Substitutions in a minibinder against a turtle ADP-ribosyltransferase

The target is an NAD(P)(+)--arginine ADP-ribosyltransferase from Cryptodira, or possibly one domain of it.

Target sequence: MLRPLLIPVMCICLPTWLGTAQAQHVHNLSMVPDAFDDQYIGCVEVMDVIAPELLEVEMSDSSLFSMVWKTAIEKWKDMKTKVSLPGGFGDEHGQAIIAYSDKYKYNNEVFQRIFNEAVRGAGTSQADYMANFQFKALHYYLTRALQLLQGRCEVTHHTPVYQRVSDAVHWSKDDLLRFGYFASLSMKKEKAKRFDTATLFTVHTCFGVHIRSFSHFPDHEEVLIPVHEMFSVFPGTNSSSYVLRSTNRTCSHFNCAYLGKKKNQTCIDNSGGVAFPREMSPSLFGGSVILTHVAALKLFAGF

Starting minibinder: SLLEKLKKILKAFFDNVDDNGIFKPPDEFRILFRIFKRYRKEFKENPELKKEFIDLFNKFLGKYLKKKKKK

Computed backbone of the complex, before any changes:
Amino acid sequence: MLRPLLIPVMCICLPTWLGTAQAQHVHNLSMVPDAFDDQYIGCVEVMDVIAPELLEVEMSDSSLFSMVWKTAIEKWKDMKTKVSLPGGFGDEHGQAIIAYSDKYKYNNEVFQRIFNEAVRGAGTSQADYMANFQFKALHYYLTRALQLLQGRCEVTHHTPVYQRVSDAVHWSKDDLLRFGYFASLSMKKEKAKRFDTATLFTVHTCFGVHIRSFSHFPDHEEVLIPVHEMFSVFPGTNSSSYVLRSTNRTCSHFNCAYLGKKKNQTCIDNSGGVAFPREMSPSLFGGSVILTHVAALKLFAGF
Amino acid sequence: SLLEKLKKILKAFFDNVDDNGIFKPPDEFRILFRIFKRYRKEFKENPELKKEFIDLFNKFLGKYLKKKKKK
Repeated sequence: MLRPLLIPVMCICLPTWLGTAQAQHVHNLSMVPDAFDDQYIGCVEVMDVIAPELLEVEMSDSSLFSMVWKTAIEKWKDMKTKVSLPGGFGDEHGQAIIAYSDKYKYNNEVFQRIFNEAVRGAGTSQADYMANFQFKALHYYLTRALQLLQGRCEVTHHTPVYQRVSDAVHWSKDDLLRFGYFASLSMKKEKAKRFDTATLFTVHTCFGVHIRSFSHFPDHEEVLIPVHEMFSVFPGTNSSSYVLRSTNRTCSHFNCAYLGKKKNQTCIDNSGGVAFPREMSPSLFGGSVILTHVAALKLFAGF
Repeated sequence: SLLEKLKKILKAFFDNVDDNGIFKPPDEFRILFRIFKRYRKEFKENPELKKEFIDLFNKFLGKYLKKKKKK
């Protein structure tokens, strides 16, 4: 009982303080073991047969998701003519990034928030994933899109990205952590959302992808970090800041769960099996550097 | 090949009936019907592929109906 409710128990332990002031939450840094963290290692060819049909079924079951994805289809028609795409990158990969970047309200709902919350909790079991997660196709295409666009760690890691949270931060010394959702951070420190008592995260990612050319909000200079990337935590320059450094490793409890594989109790290290593909490695530049360079050229051309 | 991919999909769905017996959106039958519709040309041009897909689909359906009766 206590262990399955640990995150809610941490929130409950703080309500008396928050009840006398503005509501503040404790931000618990963890490995998020119940996130749906599938990397689809060894099943991409099979999932490529399933995913188009799964997408149509999931769109038909949710009017919000259908509107978000149809908007992404229309935006992609123009965007795809303005970007350089790696081999294997198809329309659905671009549409998935656009759909993810959608922060507009539709009937008082923000899709990105709904999707990310669903991802963080969709991995309690393979059975729960199959029965209750309603964005399986988006998770697949977005995971694949980031894999196809990722650059070299030594290049990507150099450019810090930023996020602010309003909460007090709790973490255990020497623990590793993952975001447990597709985290959108900004290369521009001033674009990180501001709060009166904000905690600043400075993040050095190896697997993050600069998605400016695929976003509803290109001026945010967003970097999208995959669910499964592992980080170490370090203190920042003051008590309200932290540095997250990629271990250059990933782990997942799931692999090809749609095809029946069960959740592993341990987070399986997939770093050796998800190393940078040669066709995705830049010959002269890192993948993130190449995308940034293309985006800069488009800006100069009167984008 | 397409046949090898379809065999893997149907085997996975067959094995999932043993573990869950749950049909929620998305429904495995809805997916299989859409796959059959999408690849109609390939099935028409390859009758052996069509026969093997239908045979595997019927095994999946039969297992599902058995599981419902047990409940």

Every structure and every effect on binding described here is computed, not measured.

If K24F and R30I are engineered into the binder, the target is predicted to find it a far looser partner. The binder docks differently, and its loop residue 24 moves from target A131 to H293. In the second helix, R30 lies against target V57, hydrogen-bonds to S60 and forms a salt bridge with D61, whereas isoleucine holds no lasting contact. Losing that polar anchor is a plausible cause, though K24F may contribute.

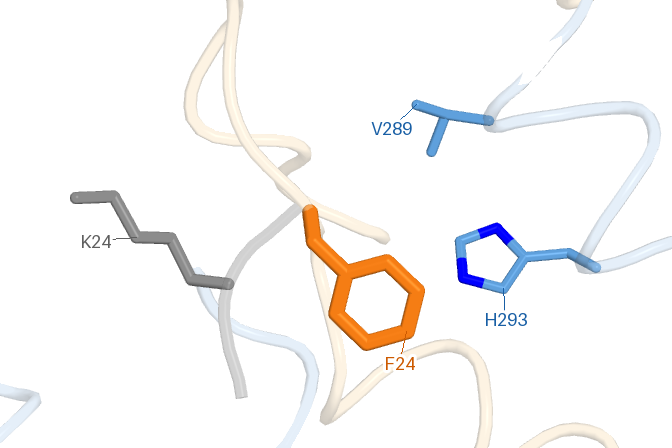
K24F (old side chain gray, new orange) with target V289 and H293 (blue), the old binder laid onto the new pose. Throughout, dashed lines are the polar contacts of just the one model drawn; a bond that most other predictions lack is treated as absent in the text.

The mutant carrying K24R and R34Q shows a predicted loss of affinity. Binder R34 rests on target E53 and E56 and pairs with the charge of E53. The shorter, neutral glutamine only grazes V49, I50 and E53. Binder residue 24 also leaves target A131, and the docking changes, so the lost salt bridge may be only part of the cost.

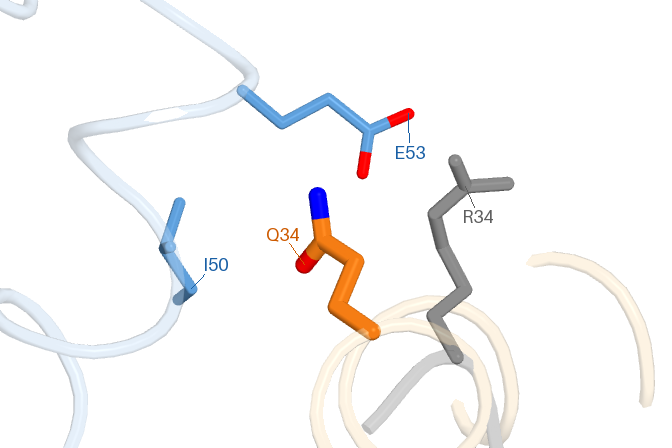
R34Q with target I50 and E53, the old binder laid onto the new pose.

As a result of F13Y and P25Q, predicted affinity decreases. In the binder's first helix, tyrosine keeps the phenylalanine's contact with target Y258 and adds a hydrogen bond, while Q25 newly reaches target M130 and A131. But the binder shifts, and its N16 and D19 lose their bonds to target Q126 and K262, which may outweigh the additions.

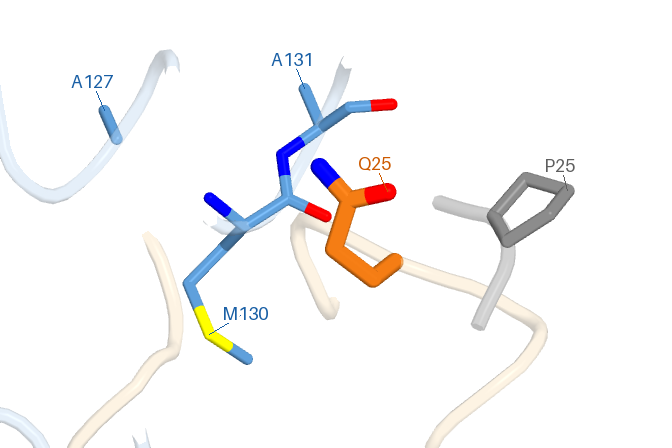
P25Q with target A127, M130 and A131, the old binder laid onto the new pose.

Together, K5I and E52K leave the design a much weaker binder in the prediction. In the parent, binder K5 lies against target E45 and V49, while binder E52, in the third helix, has no stable contact. The mutant cannot be placed reliably, so there are no new contacts to explain the loss.

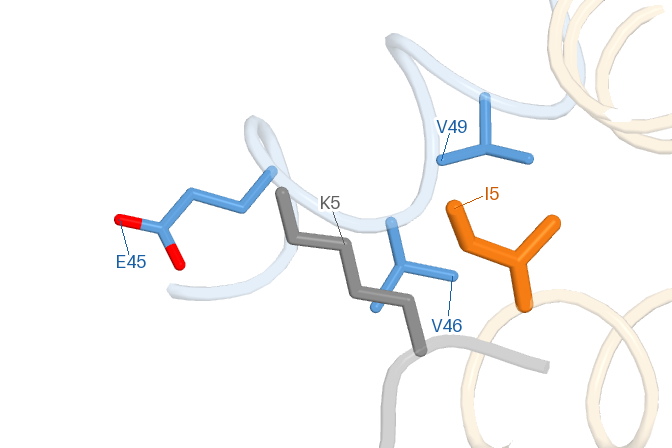
K5I with target E45, V46 and V49, the mutant laid onto the parent's pose.

With E28Q and I31V built in, the target is expected to find the binder a tighter partner. Binder residue 28 goes from brushing target M130 to resting on it, perhaps more easily without its charge. The smaller V31 keeps target E53 and L54 and adds V57. As the binder shifts, its I35 reaches target E53, although its N16 loses the hydrogen bond to Q126. Neither substitution can be credited alone, and both pass into the new parent.

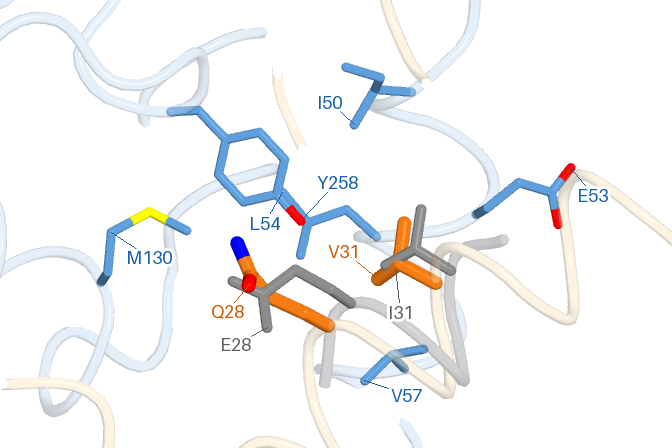
I31V and E28Q with target I50, E53, L54, V57, M130 and Y258.

L6T gives a predicted loss of affinity. Binder L6 only skims target V49, and threonine makes no lasting contact. The binder shifts, gaining some contacts but lifting its Y39 off target V49. Threonine is more polar than leucine and less suited to a helix, so the cost may lie in the binder's own structure.

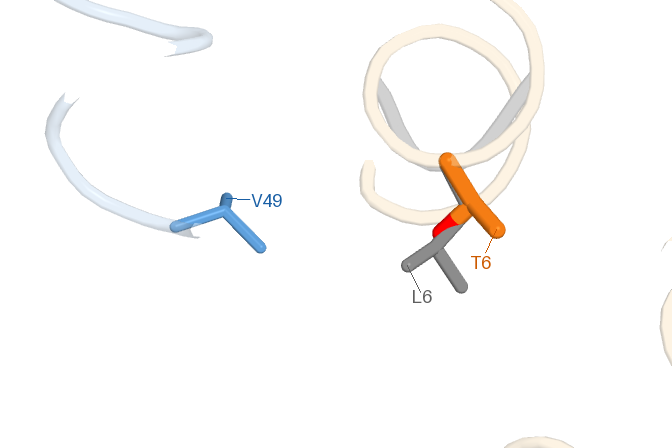
L6T with target V49.

With N16M and R30V, computed affinity falls sharply. In the parent, binder N16 only brushes target Q126, M130 and the Y258–G260 loop, while binder R30 bonds to target S60, D61 and the backbone of V57. The mutant has no trustworthy placement. Valine cannot make those side-chain bonds, which again casts suspicion on position 30 without clearing the methionine.

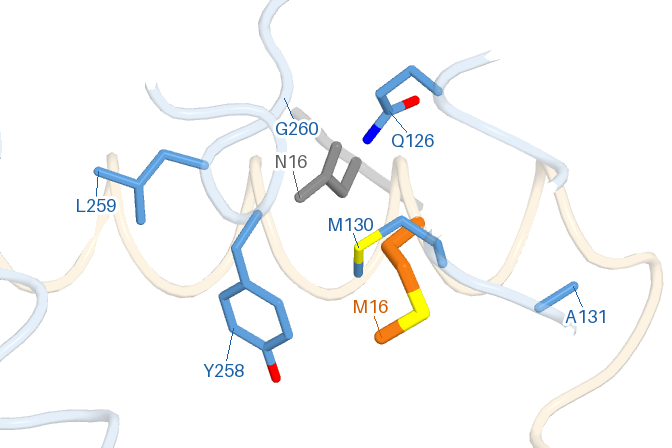
N16M with target Q126, M130, A131, Y258, L259 and G260, the mutant laid onto the parent's pose.

N16Q makes the design a stronger binder in the model. Where asparagine made glancing contacts, glutamine hydrogen-bonds to target Q126 and the backbone of Y258 and rests on G260. One extra methylene seems to bring the amide within reach of both partners. Binder D27 also gains contact with target L54, and this mutant becomes the parent.

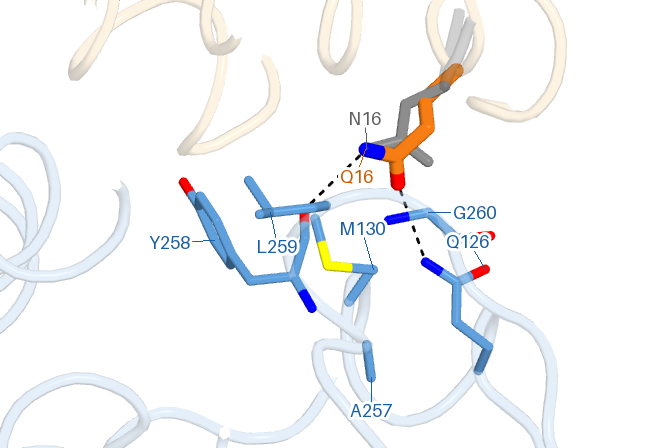
N16Q with target Q126, M130, A257, Y258, L259 and G260.

If Q16F is introduced, the target is predicted to hold the binder more loosely. The ring settles on target M130 but cannot replace either of glutamine's hydrogen bonds. The binder shifts, and its D27 and Q28 leave target L54 and Y258. This site appears to reward a well-placed polar group over hydrophobic bulk.

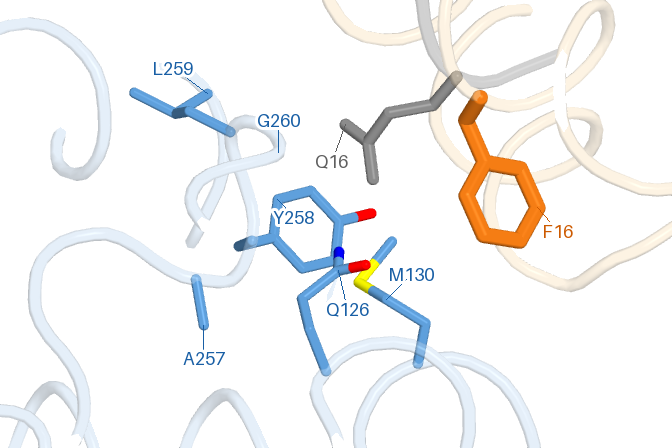
Q16F with target Q126, M130, A257, Y258, L259 and G260.

The R38K mutant is at about parity with the parent in predicted affinity. Despite a shift of the binder, lysine keeps arginine's salt bridge to target E53, suggesting that either positive side chain serves here. The parent retains R38.

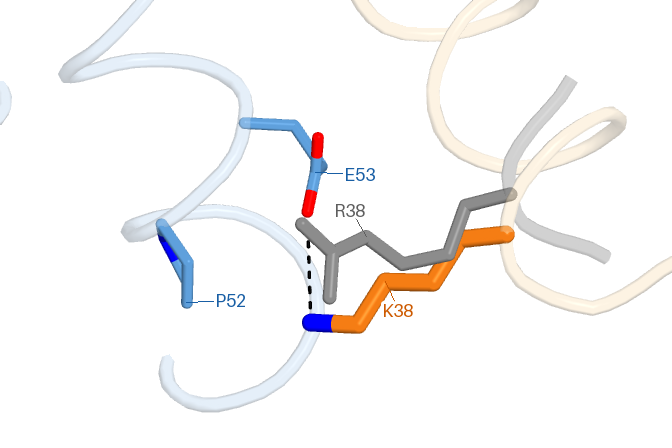
R38K with target P52 and E53.

After K8E, predicted affinity roughly holds. The binder shifts, but its residue 8 lies against target V46 with either charge, probably through the aliphatic stem that lysine and glutamate share. K8 stays.

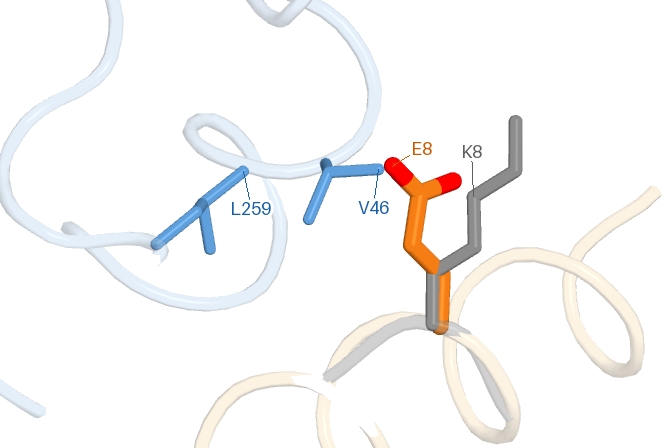
K8E with target V46 and L259, the old binder laid onto the new pose.

A12S leaves the design about as good a binder in the prediction. Serine keeps alanine's contact with target L259 and adds a hydrogen bond to its backbone. That bond may only repay the cost of taking a hydroxyl out of water, and the parent keeps A12.

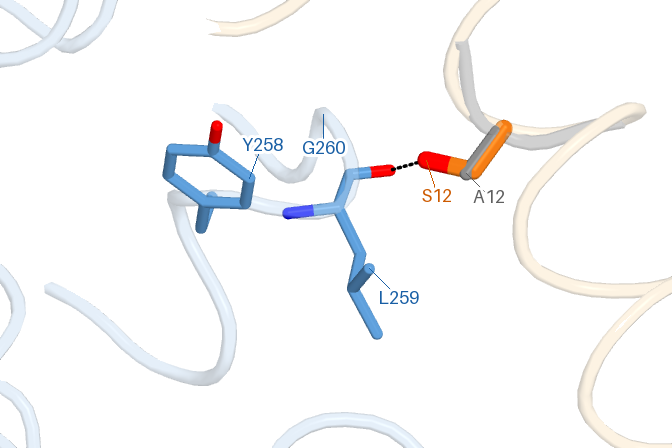
A12S with target Y258, L259 and G260.

Given N20F and N46D, the target is expected to find the binder a tighter partner. Both sit in binder loops, with no stable target contact before or after. The binder shifts, and its D27 moves away from the like charge of target E58 but also loses L54 and a salt bridge to K136. These contacts do not clearly explain the gain. Both substitutions are carried forward.

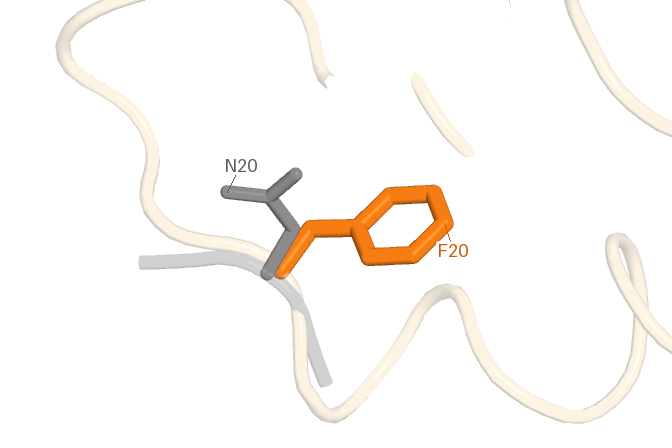
N20F, with no target residue close enough to be drawn.

The mutant with D27K and R30K shows a predicted drop in affinity. Binder D27 sits close to the like charge of target D61, and K27 turns that into a salt bridge. K30 keeps target V57 and D61 but lacks arginine's hydrogen bond to S60. That missing bond, or two lysines competing for one carboxylate, might explain the drop despite added contacts elsewhere.

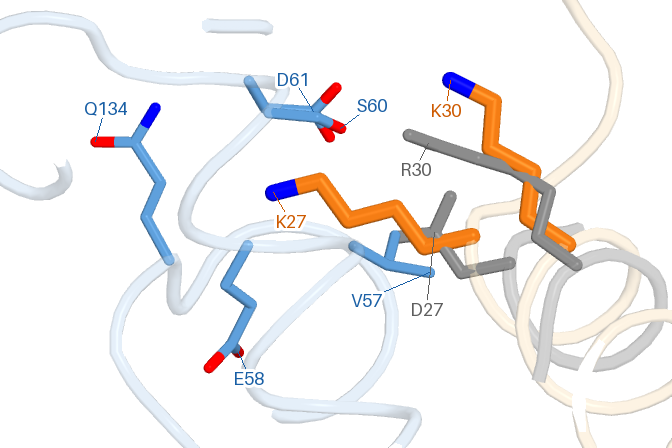
R30K and D27K with target V57, E58, S60, D61 and Q134.

As a result of K24V and F33E, modelled affinity decreases steeply. Binder residue 24 gains contact with target A131 as the binder shifts, while residue 33 has no stable target contact in either form. The interface offers little explanation. Glutamate in place of phenylalanine could disrupt the binder's own core, but that is not tested alone.

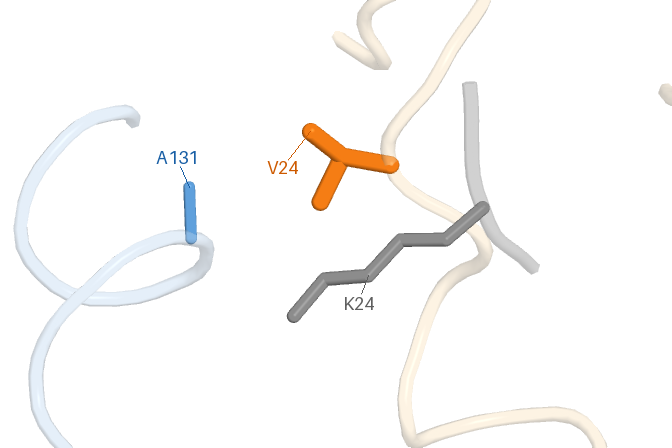
K24V with target A131, the old binder laid onto the new pose.

The best design carries N16Q, N20F, E28Q, I31V and N46D. It has a confidently modelled interface and is predicted to bind far better than the starting minibinder.

Final sequence: SLLEKLKKILKAFFDQVDDFGIFKPPDQFRVLFRIFKRYRKEFKEDPELKKEFIDLFNKFLGKYLKKKKKK

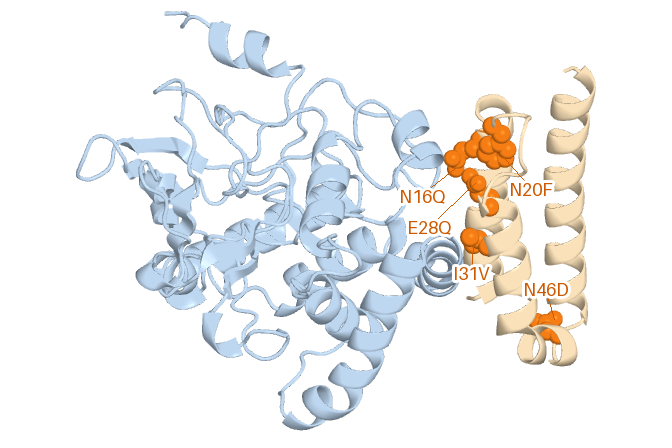
The final complex, with the target pale blue, the binder pale orange and side chains that differ from the start as orange spheres.

For this target, the predictions favor two binder helices that combine nonpolar packing with well-placed polar groups. In the first, K5, K8 and I9 cover target E45, V46, V49 and I50, while A12 and F13 meet L259 and Y258, and D19 pairs with K262. The clearest preference is for glutamine at binder position 16, linking target Q126 to the Y258 backbone. Position 8 tolerates either charge, and position 12 accepts alanine or serine.

In the second helix, the predictions favor positive side chains facing the target's acids: arginine at 30 for S60 and D61, arginine at 34 for E53, and arginine or lysine at 38, also for E53. Binder V31, favored together with Q28, rests on target L54, and binder Y39 on V49. They argue against phenylalanine at 16 and threonine at 6. Replacing K5, K24, R30, F33 or R34 also looks risky, though each was changed only alongside another substitution. An added hydrogen bond or salt bridge is not in itself enough to raise predicted affinity.